Client: The target is an HTH cro/C1-type domain-containing protein from Bacteroidota, possibly just one domain of it, and the binder is a nanobody.

Target sequence: MEEDENEELVKLGKRIRQLRKFRKLTQLDLEVISGIDNSDISRIEHGKNIAIKSLFKLASALGVKSKDFFDYDGDLPLD

Starting nanobody: QVQLQESGGGLVQPGGSLRLSCAASGTDVRRNVLGWYRQAPGKERELVASINSYGDIGYAESVEGRFTISRDNVKNTLYLQMNSLKPEDTAMYYCRDFYKDSWGQGTQVTVSS

Co-folded model of the target and the binder:
Amino acid sequence: MEEDENEELVKLGKRIRQLRKFRKLTQLDLEVISGIDNSDISRIEHGKNIAIKSLFKLASALGVKSKDFFDYDGDLPLD
Amino acid sequence: QVQLQESGGGLVQPGGSLRLSCAASGTDVRRNVLGWYRQAPGKERELVASINSYGDIGYAESVEGRFTISRDNVKNTLYLQMNSLKPEDTAMYYCRDFYKDSWGQGTQVTVSS
């Protein structure tokens, strides 16, 4: 059901925010690095649906693997 | 240990050009996201240019078309070519390795007549 899909997007958004804060980047910094508008980054962090290509851009910008976004309760990346 | 050393700053007239260098050690400029930040007096530090391990480049709107980021993989060095400089570009400029969260000491750029 789509209720579960929306809940998963919220978890994904929170994980993206967590990893961004781990890298000590503002949403504006992440916009510069990723090319994704900072208003979209804010909405994505709050559960907006995201194209898979945008997720790959975020992974590159944050220096993580795409799979790390789906490890909602996981540790922060090792350097 | 990651060490970053900026150089190339100085005093320049409006419309002038400078090239900043960031010599890196303990990190590989090919493998990480690297960028240039600046901080003007009384302002927050802002990211102005970035380059990732794939060579994708990002610029802040305020510098796009005037600044060019690049890297030299042989010298393990990051560059910022700054053209058409304006007084608003006056700031301390820092390079940063985002993966290691490492910063250089900064190099001052002053644009005034």

Where is the site?

Consultant: It is mostly helical, taking in target Arg23, Asp29, Val32, Ile33, Ser60, Ala61 and Leu62, with Lys24, Leu25, Gly63 and Asp79 in loops. Numbering runs sequentially along each chain, with no antibody scheme. All structures and binding outcomes here are computed, and none has been measured.

Client: Trial 1 is Asp101→Trp in the binder's CDR3, where the aspartate forms a salt bridge with target Lys24. Does the variant retain less affinity than the starting design, our first baseline?

Consultant: Yes, it is predicted to retain less. No reliable binding pose emerges, so I can only infer that the large indole fits poorly beside that lysine.

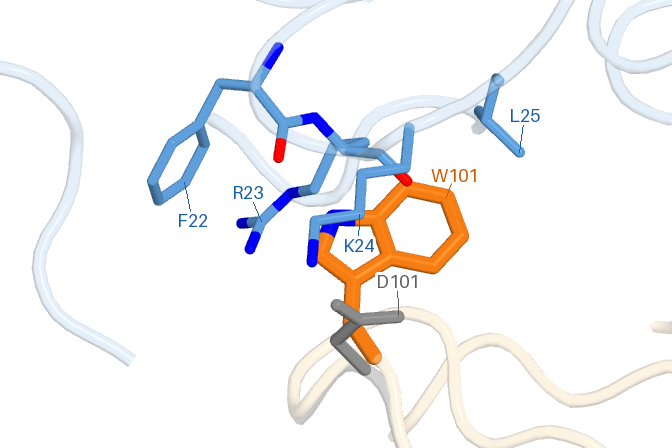
Asp101→Trp is laid onto the earlier pose, with the old side chain gray, the new one orange and target Phe22 to Leu25 blue. Dashes in these pictures mark polar contacts in a single prediction; the discussion ignores those that don't recur across predictions.

Client: Trial 2 is Ser50→Pro in CDR2, where the serine grazes target Val32 and Ile33. Is binding lower or higher afterward?

Consultant: Lower, by prediction, and the binder cannot be placed with confidence. Proline restricts the backbone and lacks an amide hydrogen, so it may distort this strand.

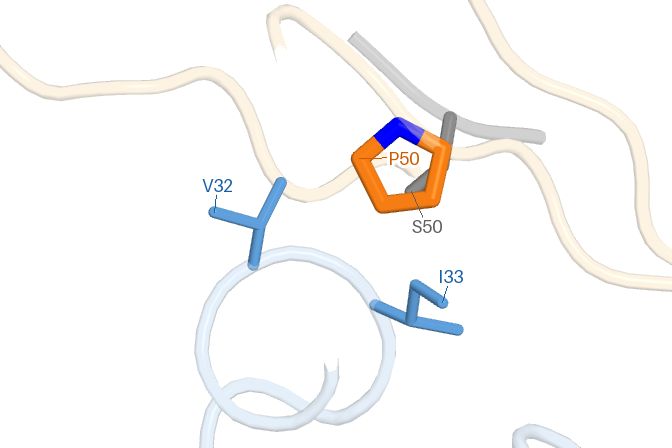
Ser50→Pro is overlaid on the earlier pose beside target Val32 and Ile33.

Client: Trial 3 combines Gly58→Arg in CDR2 with Lys100→Thr and Asp101→Tyr in CDR3. The glycine brushes target Val32, the lysine brushes target Asp79, and the aspartate pairs with target Lys24. Does this enhance binding?

Consultant: No, it reduces predicted binding. With no dependable pose, and the mutations made together, none can be singled out as the cause.

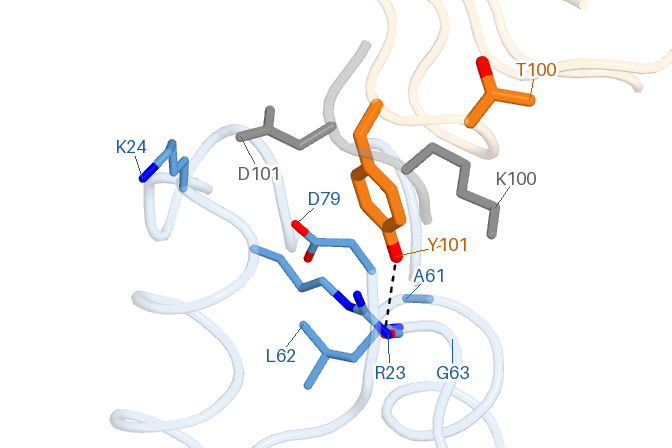
Asp101→Tyr and Lys100→Thr appear with target Arg23, Lys24, Leu62 and Asp79.

Client: Trial 4 makes Val33→Tyr in CDR1, plus Asn52→Tyr and Tyr54→Arg in CDR2. The valine lightly contacts target Ile33, Ser60 and Ala61. The asparagine hydrogen-bonds to that serine, which binder Tyr54 just reaches. Does the variant retain less affinity?

Consultant: Yes, less is expected, and its placement is uncertain. Two new aromatic rings may crowd the surface, though their effects cannot be separated from the arginine's.

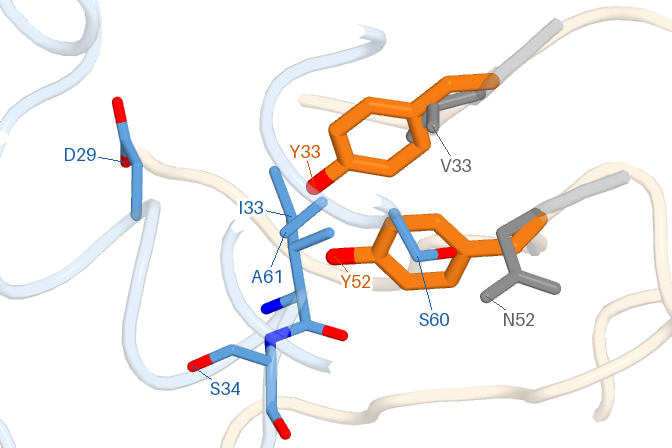
Asn52→Tyr and Val33→Tyr are laid onto the earlier pose near target Ile33, Ser60 and Ala61.

Client: Trial 5 is Asn52→Ile alone, replacing the hydrogen-bond partner of target Ser60. Is binding lower or higher?

Consultant: Higher, as modelled, and this becomes the baseline. The isoleucine makes light contact with target Ile33 and Ser60. A nonpolar side chain may suit the edge of this hydrophobic patch, although such faint contacts explain little.

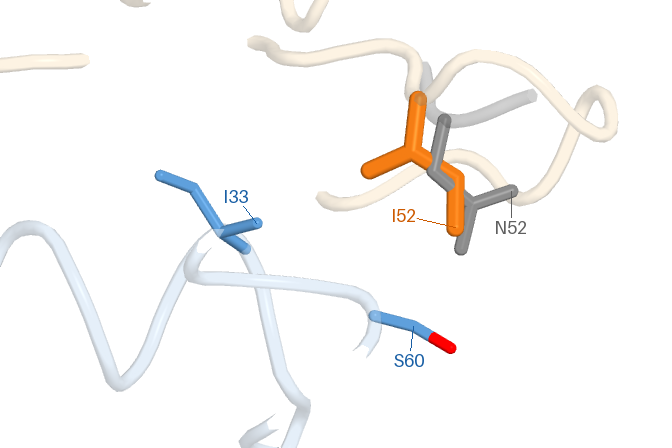
Asn52→Ile is shown with target Ile33 and Ser60.

Client: Trial 6 brings Val33→Arg, Ile52→Pro and, in CDR3, Phe98→Asn. In the baseline, the valine rests against target Ile33, the isoleucine skims target Ile33 and Ser60, and the phenylalanine covers target Leu25 and Ile33. Does this enhance binding?

Consultant: No, computed binding falls, and the binder shifts. Its Arg33 lies against target Leu25 and hydrogen-bonds to the backbone of target Ala61, its Asn98 bonds to the backbone of target Lys24, and its Pro52 has no steady contact. Binder Ser50, Tyr54 and Asp56 gain contacts, while Arg96, Tyr99 and Asp101 lose links to target Arg23, Gly63 and Lys24. The new interactions probably fail to compensate for a disturbed CDR3.

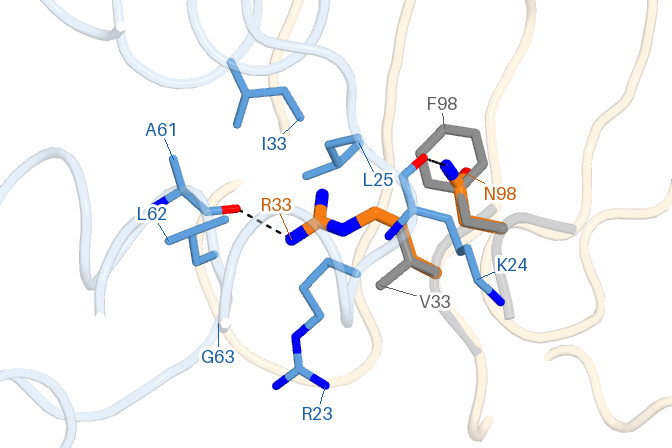
Val33→Arg and Phe98→Asn appear near target Lys24, Leu25, Ile33 and Ala61, with the old binder laid onto the new pose.

Client: Trial 7 is Phe98→Ile alone, replacing the ring over target Leu25 and Ile33. Does it retain less affinity than the baseline?

Consultant: No, it is predicted to hold more, and the mutation is carried forward. Binder Ile98 still packs against target Leu25, though no longer against Ile33. A compact hydrophobic group may fit here more easily than a ring.

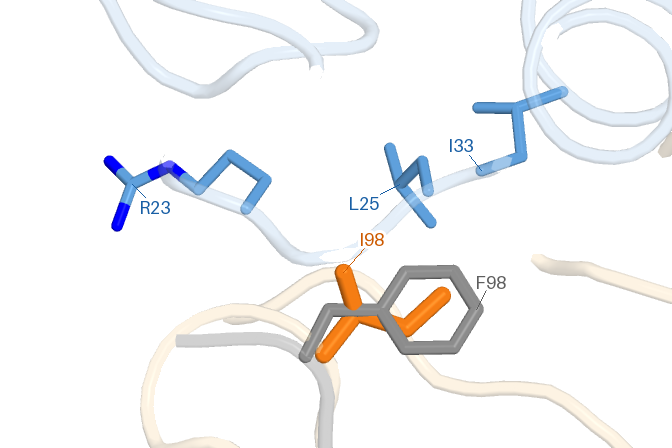
Phe98→Ile is shown with target Arg23, Leu25 and Ile33.

Client: Trial 8 is Tyr99→Thr in CDR3. The tyrosine lies against target Arg23, Leu62 and Gly63 and hydrogen-bonds to that glycine's backbone. Is binding lower or higher?

Consultant: Higher in the prediction, so this is the new baseline. Binder Thr99 makes a backbone hydrogen bond to target Arg23 and meets target Asp79. Binder Ser50 now packs against target Ile33, and binder Lys100 against target Asp79, suggesting that the smaller residue lets its surroundings settle closer.

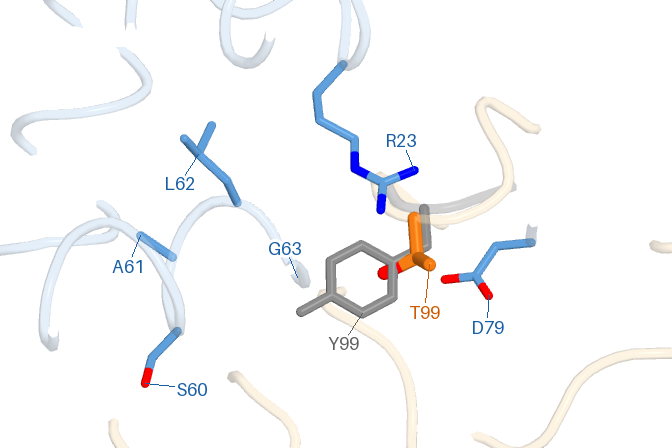
Tyr99→Thr is shown with target Arg23, Leu62, Gly63 and Asp79.

Client: Trial 9 is Asp101→Asn, removing the charge that pairs with target Lys24. Does it enhance binding?

Consultant: No, predicted binding is essentially unaltered, and the baseline stays. Asparagine loses the salt bridge but still rests against the lysine, which suggests that size matters more than charge here.

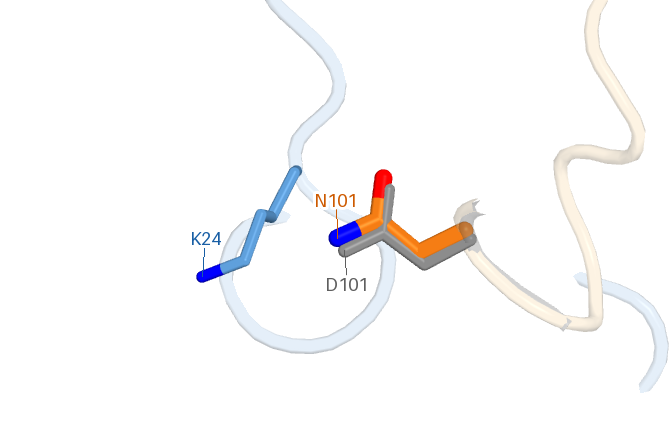
Asp101→Asn is shown beside target Lys24.

Client: Trial 10 is Gly58→Arg by itself, at the glycine that just reaches target Val32. Does it retain less affinity?

Consultant: Yes, modelled affinity drops. The arginine lies along target Val32, Ser34 and Gly35 but brings its positive charge near target Lys57. Repulsion, added bulk or the loss of glycine's flexibility may outweigh the extra contact.

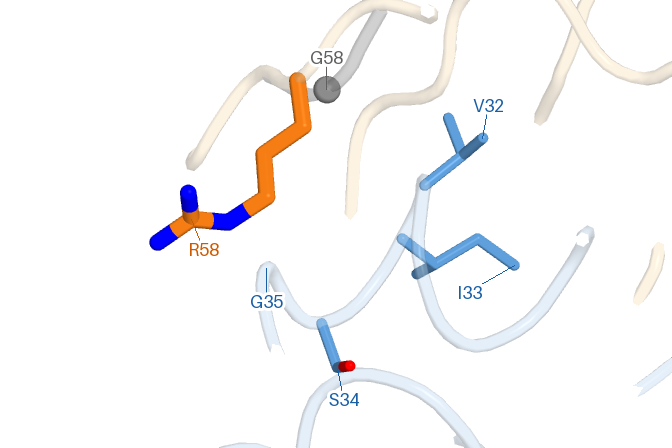
Gly58→Arg is shown with target Val32, Ile33, Ser34 and Gly35.

Client: Trial 11 is Gly58→Trp, at the same spot beside target Val32. Is binding lower or higher?

Consultant: Far lower, by prediction, with no trustworthy pose. Tryptophan is uncharged, so repulsion cannot be the whole story at this position. There may simply be too little room.

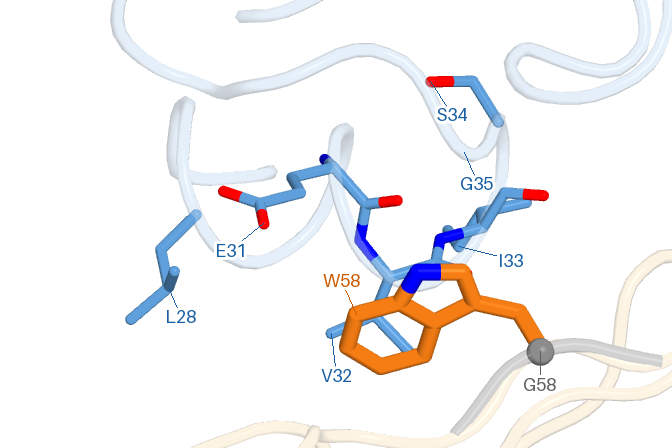
Gly58→Trp is laid onto the earlier pose near target Leu28, Glu31 and Val32.

Client: Trial 12 is Gly58→Leu, putting an aliphatic group where the glycine brushes target Val32. Does it enhance binding?

Consultant: No, it sharply reduces expected binding, and again no convincing pose appears. All three replacements fit a need for glycine's small size or backbone freedom. Arginine may suffer least because it can bend away.

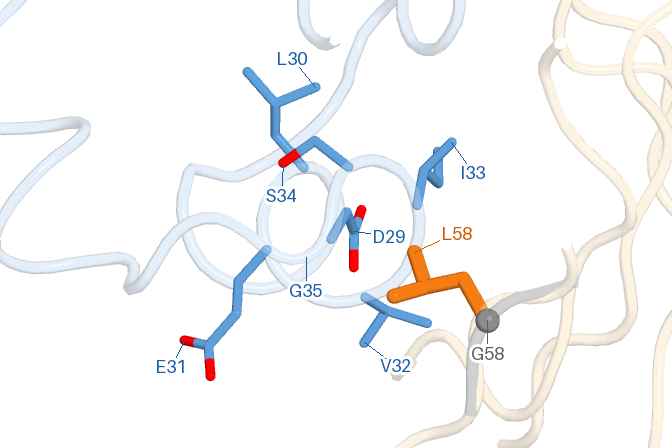
Gly58→Leu is overlaid on the earlier pose beside target Asp29 to Gly35.

Client: Trial 13 is Ile98→Thr, changing the residue that sits against target Leu25. Does it retain less affinity?

Consultant: Yes, it is computed to retain less. Threonine still meets that leucine, but the binder's framework Tyr37 loses its hydrogen bond and packing with target Asp29. A smaller, more polar group probably serves this hydrophobic spot less well and may alter how the framework sits.

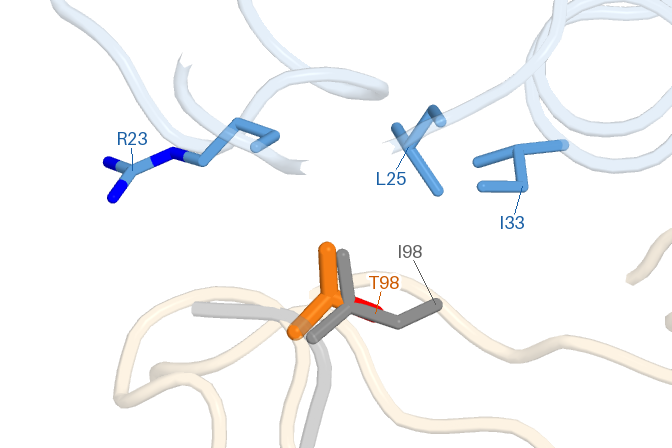
Ile98→Thr is shown with target Arg23, Leu25 and Ile33.

Client: Trial 14 is Asp101→Tyr alone, replacing the salt-bridge partner of target Lys24. Is binding lower or higher?

Consultant: Lower, as modelled. The tyrosine spreads over target Phe22, Arg23 and Lys24, hydrogen-bonding to the arginine and to the phenylalanine's backbone, while binder Lys100 loses its packing with target Asp79. As with tryptophan, a large ring may unsettle CDR3, whatever contacts it adds.

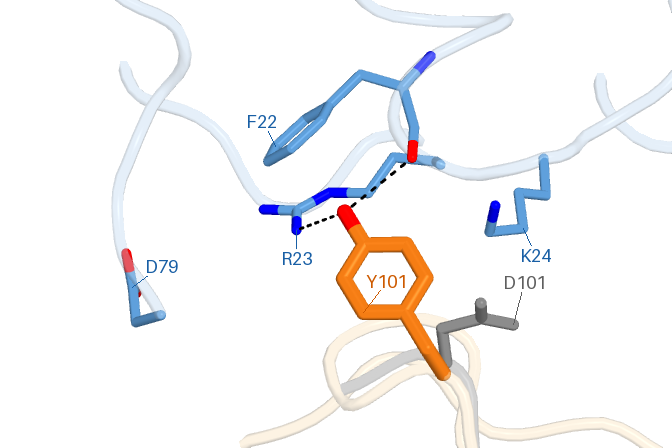
Asp101→Tyr is shown with target Phe22, Arg23, Lys24 and Asp79.

Client: Trial 15 combines Ser53→Ala, Tyr54→Val and Tyr59→Ser in CDR2. The first two have no steady target contact in the baseline, and the third grazes target Val32. Does this enhance binding?

Consultant: Yes, it enhances predicted binding, and all three join the baseline. Their contacts are essentially unchanged, and binder Tyr37 loses its packing against target Asp29 while keeping the hydrogen bond. The contacts do not explain the gain, and no single mutation can take the credit.

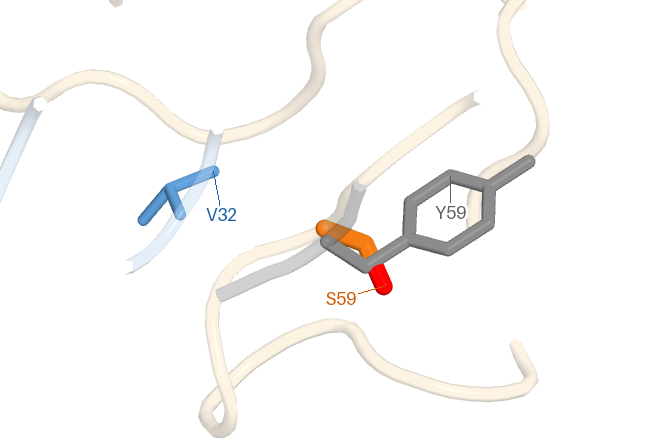
Tyr59→Ser is shown beside target Val32.

Client: Trial 16 repeats Asp101→Asn on this baseline, where the aspartate still pairs with target Lys24. Does it retain less affinity?

Consultant: No, it is expected to retain about the same, and the baseline keeps aspartate. Asparagine stays against the lysine, and binder Tyr37 regains its packing with target Asp29. Again the salt bridge looks dispensable.

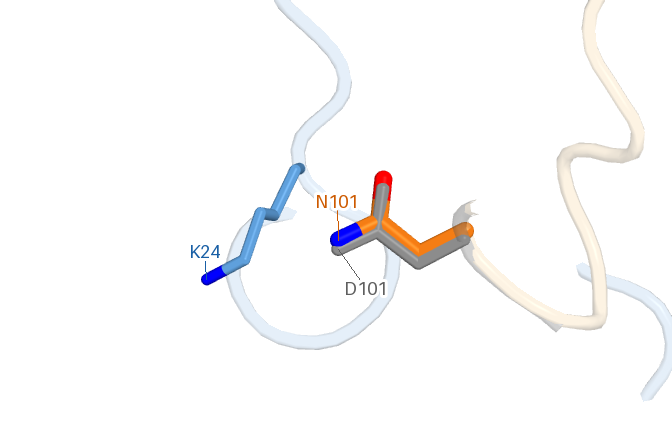
Asp101→Asn is drawn with target Lys24.

Client: Trial 17 is Ile57→Leu in CDR2, where the isoleucine has no consistent target contact. Is binding lower or higher?

Consultant: Far lower in the prediction. Leucine makes no steady contact either, so the interface offers no explanation. The different branching might change the shape of CDR2, but that is conjecture.

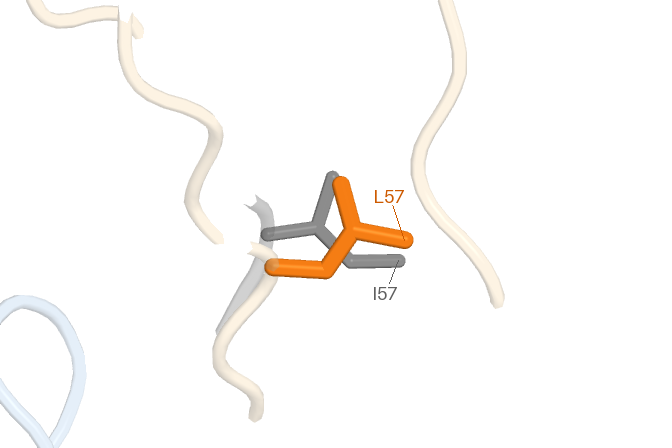
Ile57→Leu is shown with no target residue close enough to draw.

Client: Which design is best overall?

Consultant: The one from trial 15, which is predicted to bind far better than the start and has a confidently modelled interface. It carries Asn52→Ile, Ser53→Ala, Tyr54→Val, Tyr59→Ser, Phe98→Ile and Tyr99→Thr.

Final nanobody: QVQLQESGGGLVQPGGSLRLSCAASGTDVRRNVLGWYRQAPGKERELVASIIAVGDIGSAESVEGRFTISRDNVKNTLYLQMNSLKPEDTAMYYCRDITKDSWGQGTQVTVSS

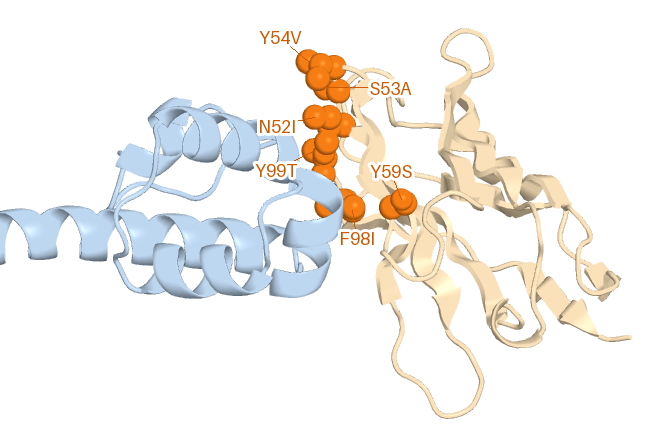
The whole final complex shows the target in pale blue and the binder in pale orange, with side chains that differ from the start as orange spheres.

Client: What does this target want from a binder?

Consultant: The predictions favor compact, mostly nonpolar side chains over target Leu25, Val32 and Ile33. Binder Ile98 covers Leu25 and does better there than phenylalanine or threonine. Binder Val33, Leu47 and Ser50 gather around target Ile33, while isoleucine is preferred to asparagine at binder position 52, beside target Ser60.

Around that patch, they favor polar contacts. Binder Tyr37 hydrogen-bonds to target Asp29, and binder Arg96 to the backbone of target Arg23 and Lys24. A small threonine at binder position 99 engages target Arg23 and, along with binder Lys100, target Asp79. Binder position 101 suits a short polar residue against target Lys24, with aspartate and asparagine about equal.

They also favor keeping binder Ile57 and Gly58, however little those touch the target, and avoiding proline at position 50 and large aromatic rings at position 101.